Scientist: The target is N-acetylmuramoyl-L-alanine amidase: MAGAKTWSKLGYETADEVTPGGRTIKKIILHCSATPEGEDYSIDTIDHSHKARNFSYYIDPDTKEKHYIGYHYIIKRDGTIVRCRPENVRGCHTSNHNYDSIGICYIGGCPARSVKDWNKQGKDTRTEAQKASINKLVRELKGKYGNPEVYGHRDFAAKACPSFDARTEFKNFK

The starting design is a 77-residue minibinder: RRPSRSELEARLERHGISKDNSMAFFKSLLADYMENRGEDSDELVERIKTFDDMYEMMLSMDDDFMDAFDFMLFGPF

Folding the sequences together gives this model.
Amino acid sequence: MAGAKTWSKLGYETADEVTPGGRTIKKIILHCSATPEGEDYSIDTIDHSHKARNFSYYIDPDTKEKHYIGYHYIIKRDGTIVRCRPENVRGCHTSNHNYDSIGICYIGGCPARSVKDWNKQGKDTRTEAQKASINKLVRELKGKYGNPEVYGHRDFAAKACPSFDARTEFKNFK
Amino acid sequence: RRPSRSELEARLERHGISKDNSMAFFKSLLADYMENRGEDSDELVERIKTFDDMYEMMLSMDDDFMDAFDFMLFGPF
């Protein structure tokens, strides 16, 4: 399979192509999973939801399996950085901004389930481990791609995601 | 509060979501949901072999689970 297929209107499934030599990255875009504080979620759950929503797939370079997760990185609540979509493959995370960006998603971003209407409001639920991991990853990516600017999903869409002001937080980040 | 089977199927069709993909998502979410509560999910997940099995399990799930299912599968959030 070459990773690309002819599309239809319903249930299109297509592979994003690997970009030889890498992609020009202008932005790092931070996301949250919009899930309740205190709960962790498996990569499988996110991947399955993205597959169900007809995201393009990529081929895992190690296992050769199809994966549909649209982020390049997931940050678990214990700070574990999970590499998902390869950096040289276009993401599926921010409409009109996937081409030139790296997408990083932390697990969280909503209040605990005990809070009334938890799923209708954002909260910066980043654990200290997640903050440390995001900072480390952003620093590495800035060094790799010529200091791309850091944004939150909210800078490009009418959303609370990533439930904190990433643009301000990372404005003079080193 | 729970959709009928036909309402769920119509919603899946409108969003271009196959029954198989919705079932795979449901099973993964169920496992996460139970493990967050310190419970083993294997027996319940194993009962789900068909879309009909999934739908019957859905009727027994609480509002917290269903809110997450709807939000993550159909939501713009």
């Amino acid at each position: 399979m070459a990773g690309a297929k002819t599309w239809s209107k319903l249930g299109y499934e297509t592979a994003d192509e690997v970009t030889p030599g890498g992609r020009t990255i202008k932005k790092i875009i931070l996301h949250c999973s919009a899930t309740p504080e205190g709960e962790d979620y498996s990569i499988d759950t996110i991947d399955h939801s993205h597959k169900a929503r007809n995201f393009s797939y990529y081929i895992d370079p190690d296992t050769k399996e199809k994966h549909y997760i649209g982020y390049h990185y997931i940050i678990k609540r214990d700070g574990t950085i999970v590499r998902c979509r390869p950096e040289n493959v276009r993401g599926c995370h921010t409409s009109n901004h996937n081409y030139d960006s790296i997408g990083i998603c932390y697990i969280g971003g909503c209040p605990a389930r005990s809070v009334k209407d938890w799923n209708k409001q954002g909260k910066d639920t980043r654990t200290e481990a997640q903050k440390a991991s995001i900072n480390k990853l952003v620093r590495e990516l800035k060094g790799k791609y010529g200091n791309p600017e850091v944004y939150g999903h909210r800078d490009f869409a009418a959303k609370a995601c990533p439930s904190f002001d990433a643009r301000t937080e990372f404005k003079n980040f080193k | 509060r729970r959709p009928s089977r036909s309402e769920l199927e119509a919603r899946l069709e409108r969003h271009g979501i196959s029954k198989d993909n919705s079932m795979a998502f449901f099973k993964s979410l169920l496992a996460d949901y139970m493990e967050n509560r310190g419970e083993d999910s294997d027996e319940l997940v194993e009962r789900i072999k068909t879309f009909d099995d999934m739908y019957e399990m859905m009727l027994s799930m609480d509002d917290d689970f269903m809110d997450a299912f709807d939000f993550m599968l159909f939501g713009p959030f």

Where do they meet?

Colleague: Binder helix 2 lies along the target's E39 to S42 loop and the following helix, which carries T45, H48, S49, K51 and A52. Binder helix 5 reaches target A34 and R113, and the tail meets target R53 and K159. All the structures and binding changes here are computational predictions, not observations.

Scientist: Would N21Y in the binder count as an affinity-maturing mutation?

Colleague: No, it severely erodes predicted affinity. Binder N21, in helix 2, rests against target K51 and A52. With tyrosine, no reliable pose emerges, so there are no new contacts to compare. The ring may be too bulky for that spot. The starting design remains the incumbent.

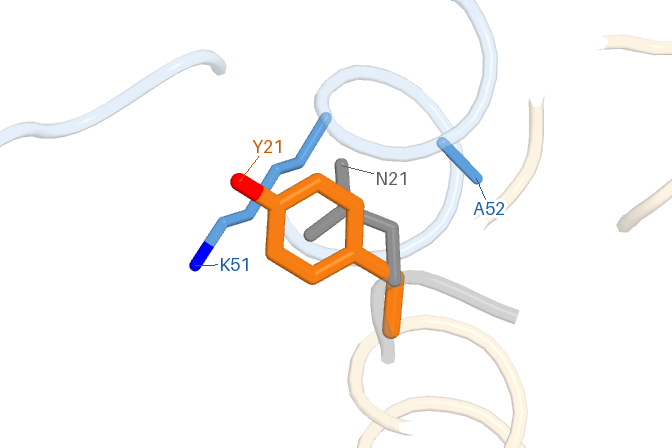
Binder N21Y beside target K51 and A52, with the old side chain gray, the new one orange and target residues blue. The close-ups each come from a single predicted structure, whose polar contacts are dashed; the text follows the consensus of the predictions, so the two can differ.

Scientist: Does F77H push affinity up or down?

Colleague: Up, by the prediction, and this design becomes the incumbent. The binder's terminal phenylalanine only grazes target K159, while histidine brushes both R53 and K159. Binder M72 also gains a backbone hydrogen bond to target R53. A smaller, polar ring may suit these surroundings, though such light contacts explain little.

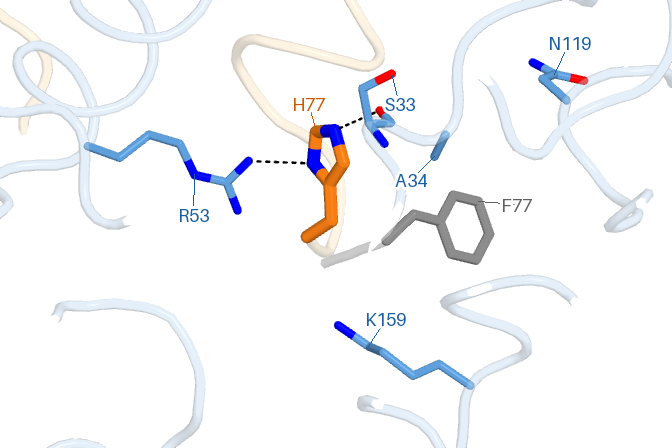
Binder F77H with target S33, A34, R53, N119 and K159.

Scientist: Does Y33W leave affinity intact?

Colleague: Yes, predicted affinity is about the same. Binder Y33, in helix 2, has no stable contact in the incumbent, whereas tryptophan leans on target R113. Binder A68 and F71 also pick up target W118 and N119, respectively. The added contact brings no clear benefit, so tyrosine stays.

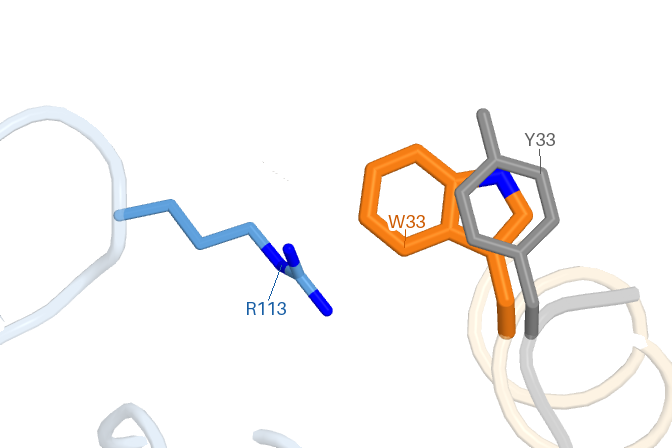
Binder Y33W with target R113.

Scientist: Is L73P likely to make the binder stickier?

Colleague: No, binding is expected to be about unchanged. Binder L73, in helix 5, skims target A52 and R53. With proline, which tends to disrupt helices, the pose shifts and the residue skims target S33, A34 and T35. Binder S28 gains hydrogen bonds to target S42 and the T45 backbone, and binder F74 meets target T35, but bonds to target H48 and N54 disappear. These changes may cancel, and leucine stays.

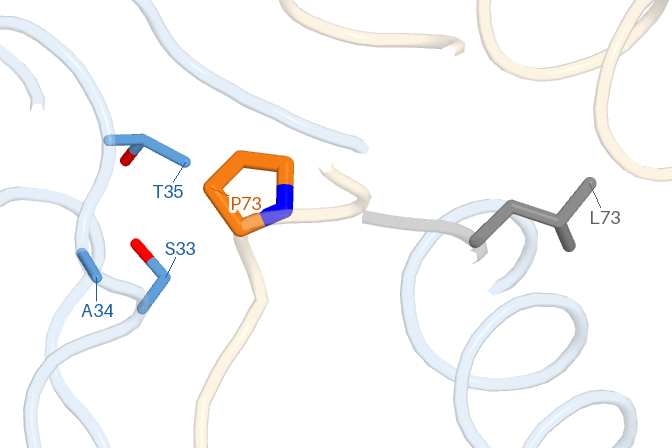
Binder L73P with target S33, A34 and T35, the old binder overlaid on the new pose.

Scientist: Would F25L mature affinity?

Colleague: Yes, predicted affinity improves. Binder F25, in helix 2, sits against target T45, H48 and S49, and leucine keeps the H48 and S49 contacts. Binder M72 also switches its backbone hydrogen bond from target R53 to S49. Perhaps the smaller hydrophobic side chain lets the binder settle more comfortably on the target helix. The incumbent is now F25L+F77H.

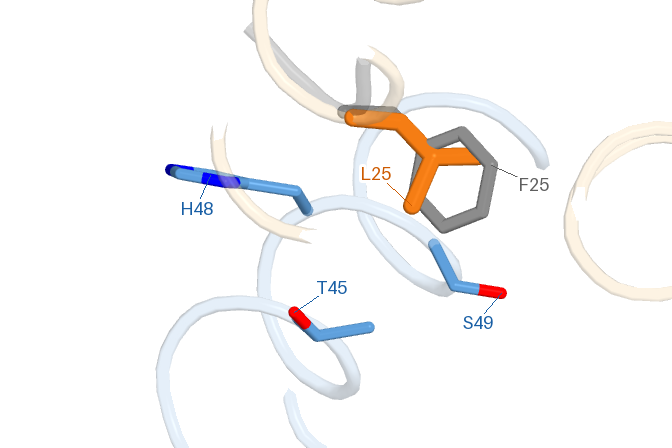
Binder F25L with target T45, H48 and S49.

Scientist: Which way does D64S move affinity?

Colleague: Up, as modelled. Binder D64, in helix 5, lies against target R113 and makes a backbone hydrogen bond to it. Serine preserves this and adds a side-chain hydrogen bond to R113, while binder A68 gains contact with target W118. Aspartate might seem the natural partner for arginine, but it shows no salt bridge here, and the compact hydroxyl may be better placed. D64S joins the incumbent.

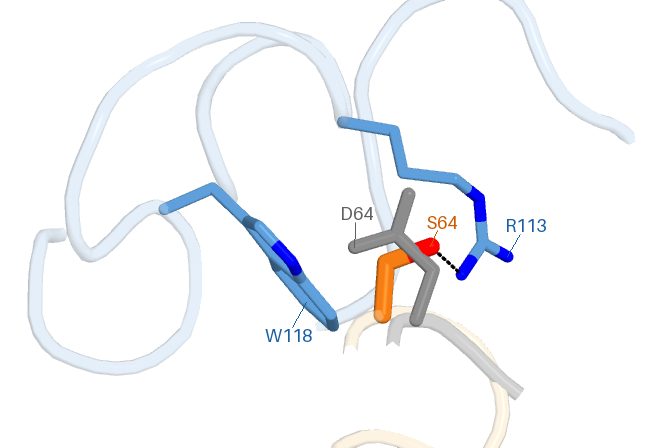
Binder D64S with target R113 and W118.

Scientist: Is affinity preserved with D67A?

Colleague: Yes, computed affinity holds. Either side chain at this helix 5 position touches target N119, suggesting that the carboxylate is dispensable. Binder S64 gains a hydrogen bond to target W118, and binder H77 a backbone bond to target H153. However, binder S28 loses contact with target D44, as does binder M72 with target Y41. The mutation is not kept.

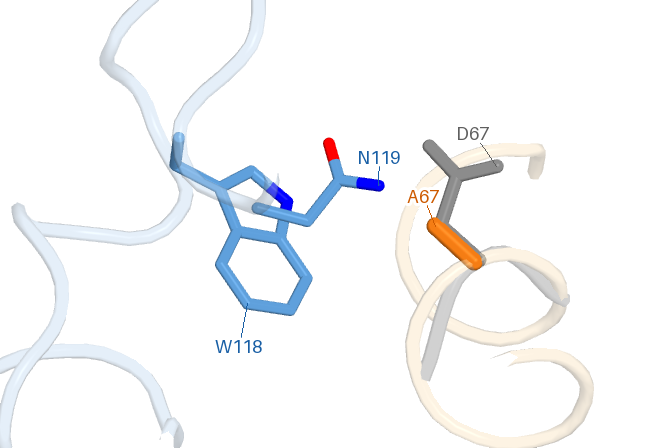
Binder D67A with target W118 and N119.

Scientist: Is D32T an affinity-maturing change?

Colleague: No, predicted affinity falls sharply. Binder D32, in helix 2, nestles against target Y41 and S42, hydrogen bonding to T45 and to both the backbone and side chain of S42. Threonine retains Y41 and T45 but loses S42 entirely. Binder A24 also lets go of target H48, although binder S28 gains contacts with target D44 and H48. The branched, neutral side chain probably cannot reproduce the carboxylate's bonding network. Aspartate stays.

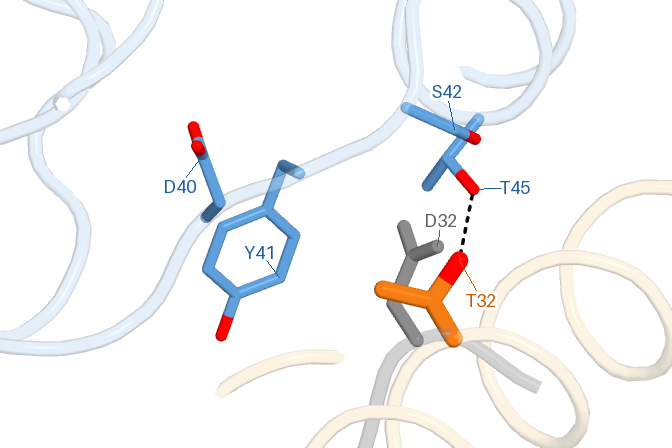
Binder D32T with target D40, Y41, S42 and T45.

Scientist: Should S6A make the binder stickier?

Colleague: No, the prediction is essentially unchanged. Neither serine nor alanine at this helix 1 position makes lasting contact with the target, which probably explains it. The incumbent stands.

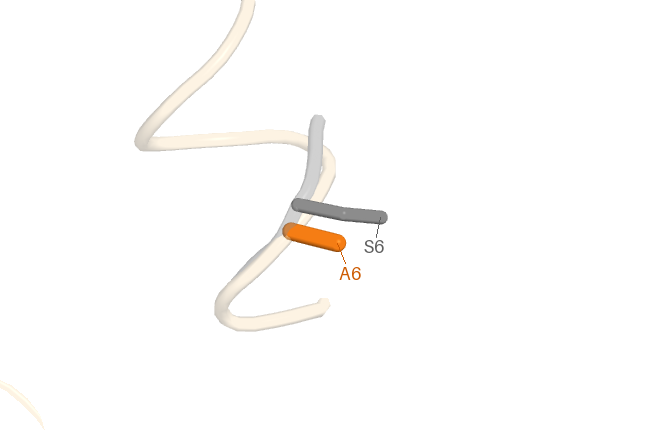
Binder S6A, with no target residue near enough to draw.

Scientist: Would Y33E mature the binder's affinity?

Colleague: No, it erodes predicted affinity. In the current incumbent, binder Y33 rests on target R113. Glutamate forms a salt bridge with that arginine, but also brings negative charge close to target E39. Repulsion, loss of the ring or both may outweigh the bridge and a new contact between binder H77 and target R53. That fits the earlier tolerance of tryptophan, and tyrosine stays.

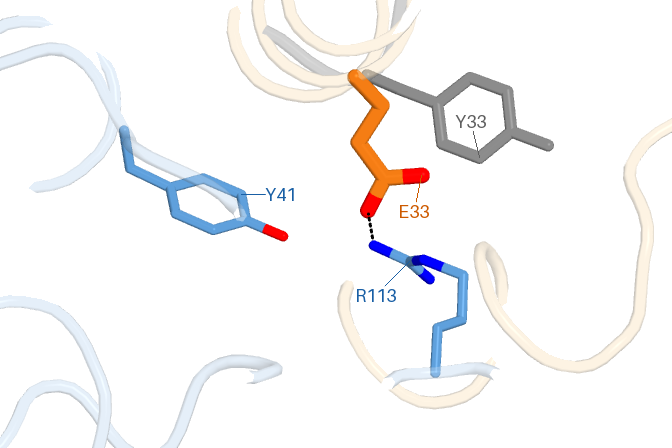
Binder Y33E with target Y41 and R113.

Scientist: Does R14F send affinity up or down?

Colleague: Neither direction, the prediction suggests. This helix 1 position has no persistent target contact as arginine or phenylalanine, so the new ring apparently has nothing to engage. The incumbent is unchanged.

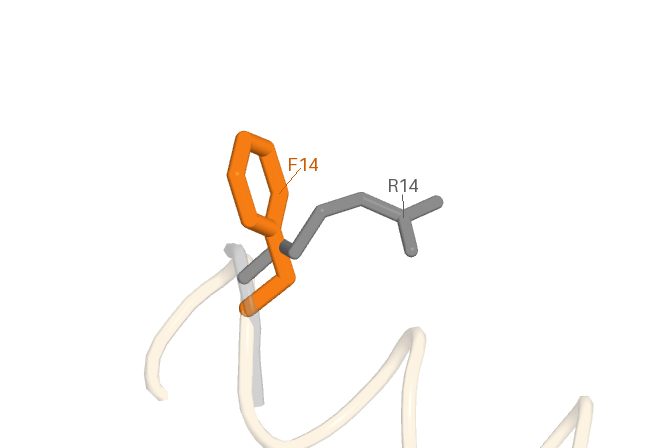
Binder R14F, with no target residue close enough to show.

Scientist: Does N36L leave affinity intact?

Colleague: No, computed affinity drops steeply. Binder N36, in helix 2, touches target E39 and hydrogen bonds to the backbone of target D40. Leucine still touches E39, but its hydrocarbon side chain cannot make that bond. Binder S28 also loses target D44, and binder H77 loses the packing on target F55 and backbone bond to target K159 that it has in the incumbent. The amide may help position the wider interface, and it stays.

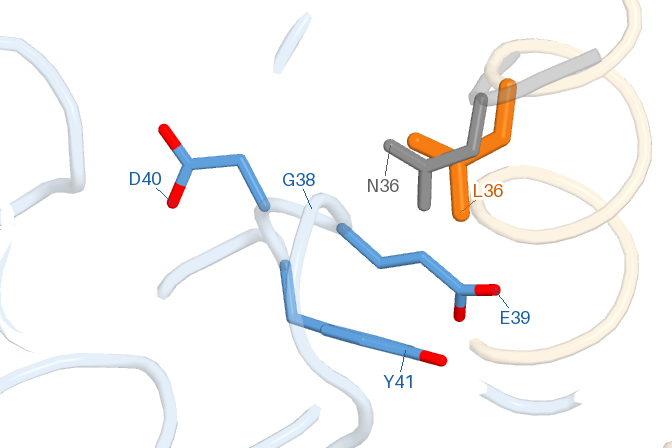
Binder N36L with target G38, E39, D40 and Y41.

Scientist: Is F71I likely to give a stickier binder?

Colleague: No, modelled binding is much the same. In helix 5, binder F71 contacts target A34, whereas isoleucine contacts target N119. Binder L29 gains target T45, while binder S28 loses target D44 and the tail loses contacts with target R53 and F55. Either hydrophobic residue seems acceptable, and the incumbent keeps phenylalanine.

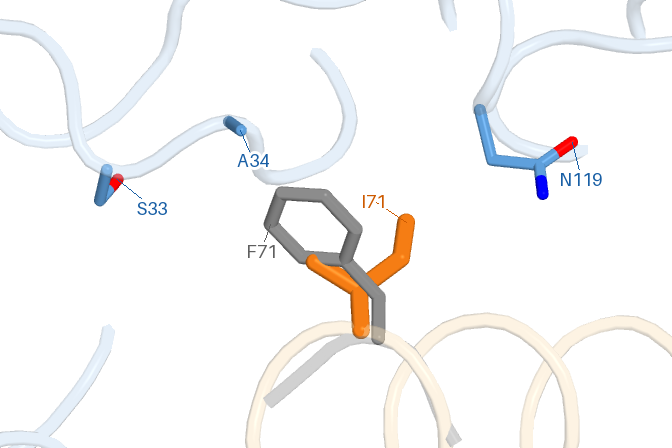
Binder F71I with target S33, A34 and N119.

Scientist: Would D32S count as affinity maturation?

Colleague: No, predicted binding is far weaker. Serine keeps the contact with target Y41 and the hydrogen bonds to target T45 and the S42 backbone. It loses the packing and side-chain bond with S42, and binder S28 loses a hydrogen bond to T45. New contacts from binder L29 to target T45 and binder S64 to target W118 do not compensate. As with threonine, a short hydroxyl side chain seems a poor substitute for the carboxylate, so aspartate remains.

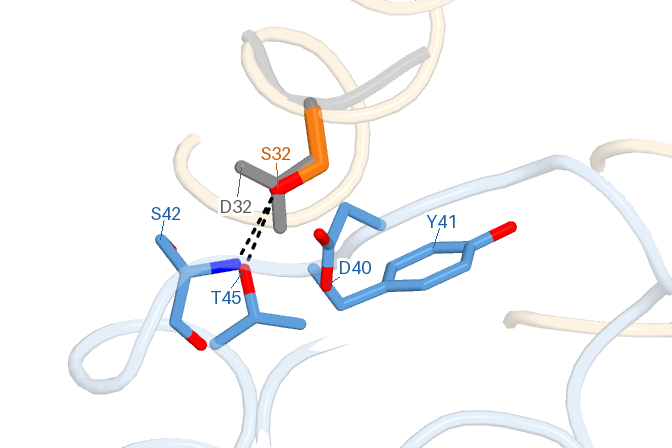
Binder D32S with target D40, Y41, S42 and T45.

Scientist: Does A24P raise or lower affinity?

Colleague: Neither, as predicted. Like alanine, proline sits against target H48 and makes a backbone hydrogen bond to it. Binder L29 gains target T45, while binder M72 loses target Y41. Proline may be tolerated because it lies near the start of helix 2, where its missing amide hydrogen matters less. It is not carried forward.

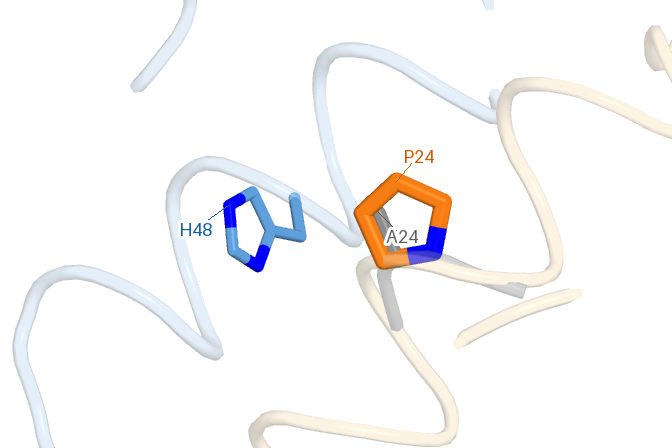
Binder A24P with target H48.

Scientist: Does affinity stay intact with L29R?

Colleague: No, a large drop is predicted. Binder L29, in helix 2, lies against target Y41. Arginine maintains that contact but puts positive charge near target R113, and binder S28 loses target D44. Charge repulsion is a plausible cause, perhaps with a cost for partly burying the arginine. Leucine stays.

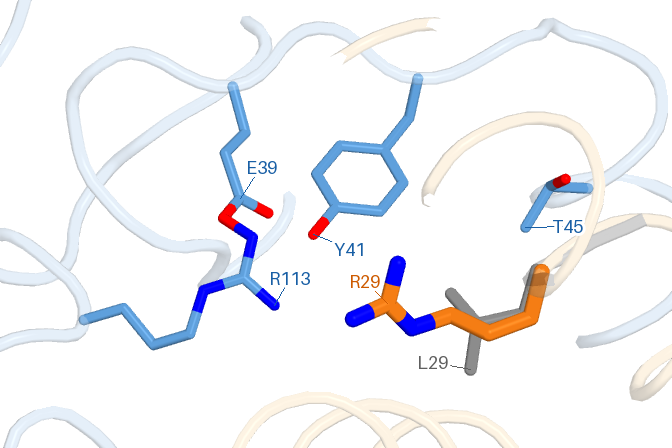
Binder L29R with target E39, Y41, T45 and R113.

Scientist: Which design is best overall?

Colleague: F25L+D64S+F77H, which is predicted to bind far better than the start and has a confidently modelled interface. Its sequence is: RRPSRSELEARLERHGISKDNSMALFKSLLADYMENRGEDSDELVERIKTFDDMYEMMLSMDDSFMDAFDFMLFGPH

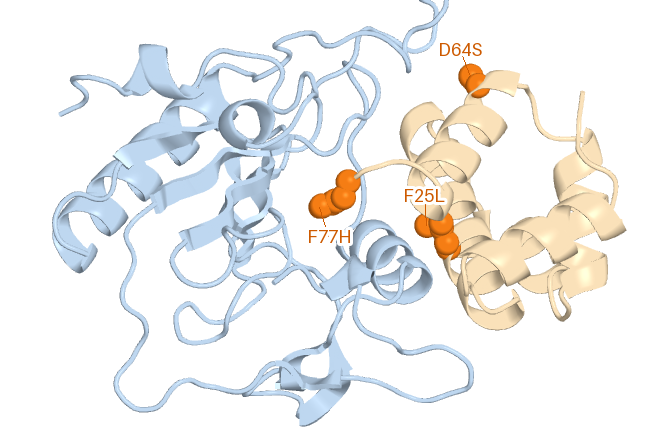
The whole final complex, with the target pale blue, the binder pale orange and the side chains of F25L, D64S and F77H as orange spheres.

Scientist: What does this target want from a binder?

Colleague: The predictions favor precise polar contacts from helix 2: aspartate at binder position 32 for target S42 and T45, and asparagine at binder position 36 for the target D40 backbone. Alongside them, binder L25 fits target H48 and S49, binder L29 covers target Y41, and binder S28 hydrogen bonds to target T45 and H48.

Near target R113, they favor serine at binder position 64 and an aromatic ring over glutamate at 33. They also favor histidine at binder position 77. In the final model it sits among target H50, F55, Y71 and H93, hydrogen bonding to H50 and Y71, although those contacts are absent when it is first introduced.

The predictions argue against a bulky ring at binder position 21, a short hydroxyl side chain at 32, leucine at 36, and charges placed near like charges on target E39 or R113. The mutations tried at binder positions 6, 14, 24, 67, 71 and 73 are tolerated but offer no expected gain.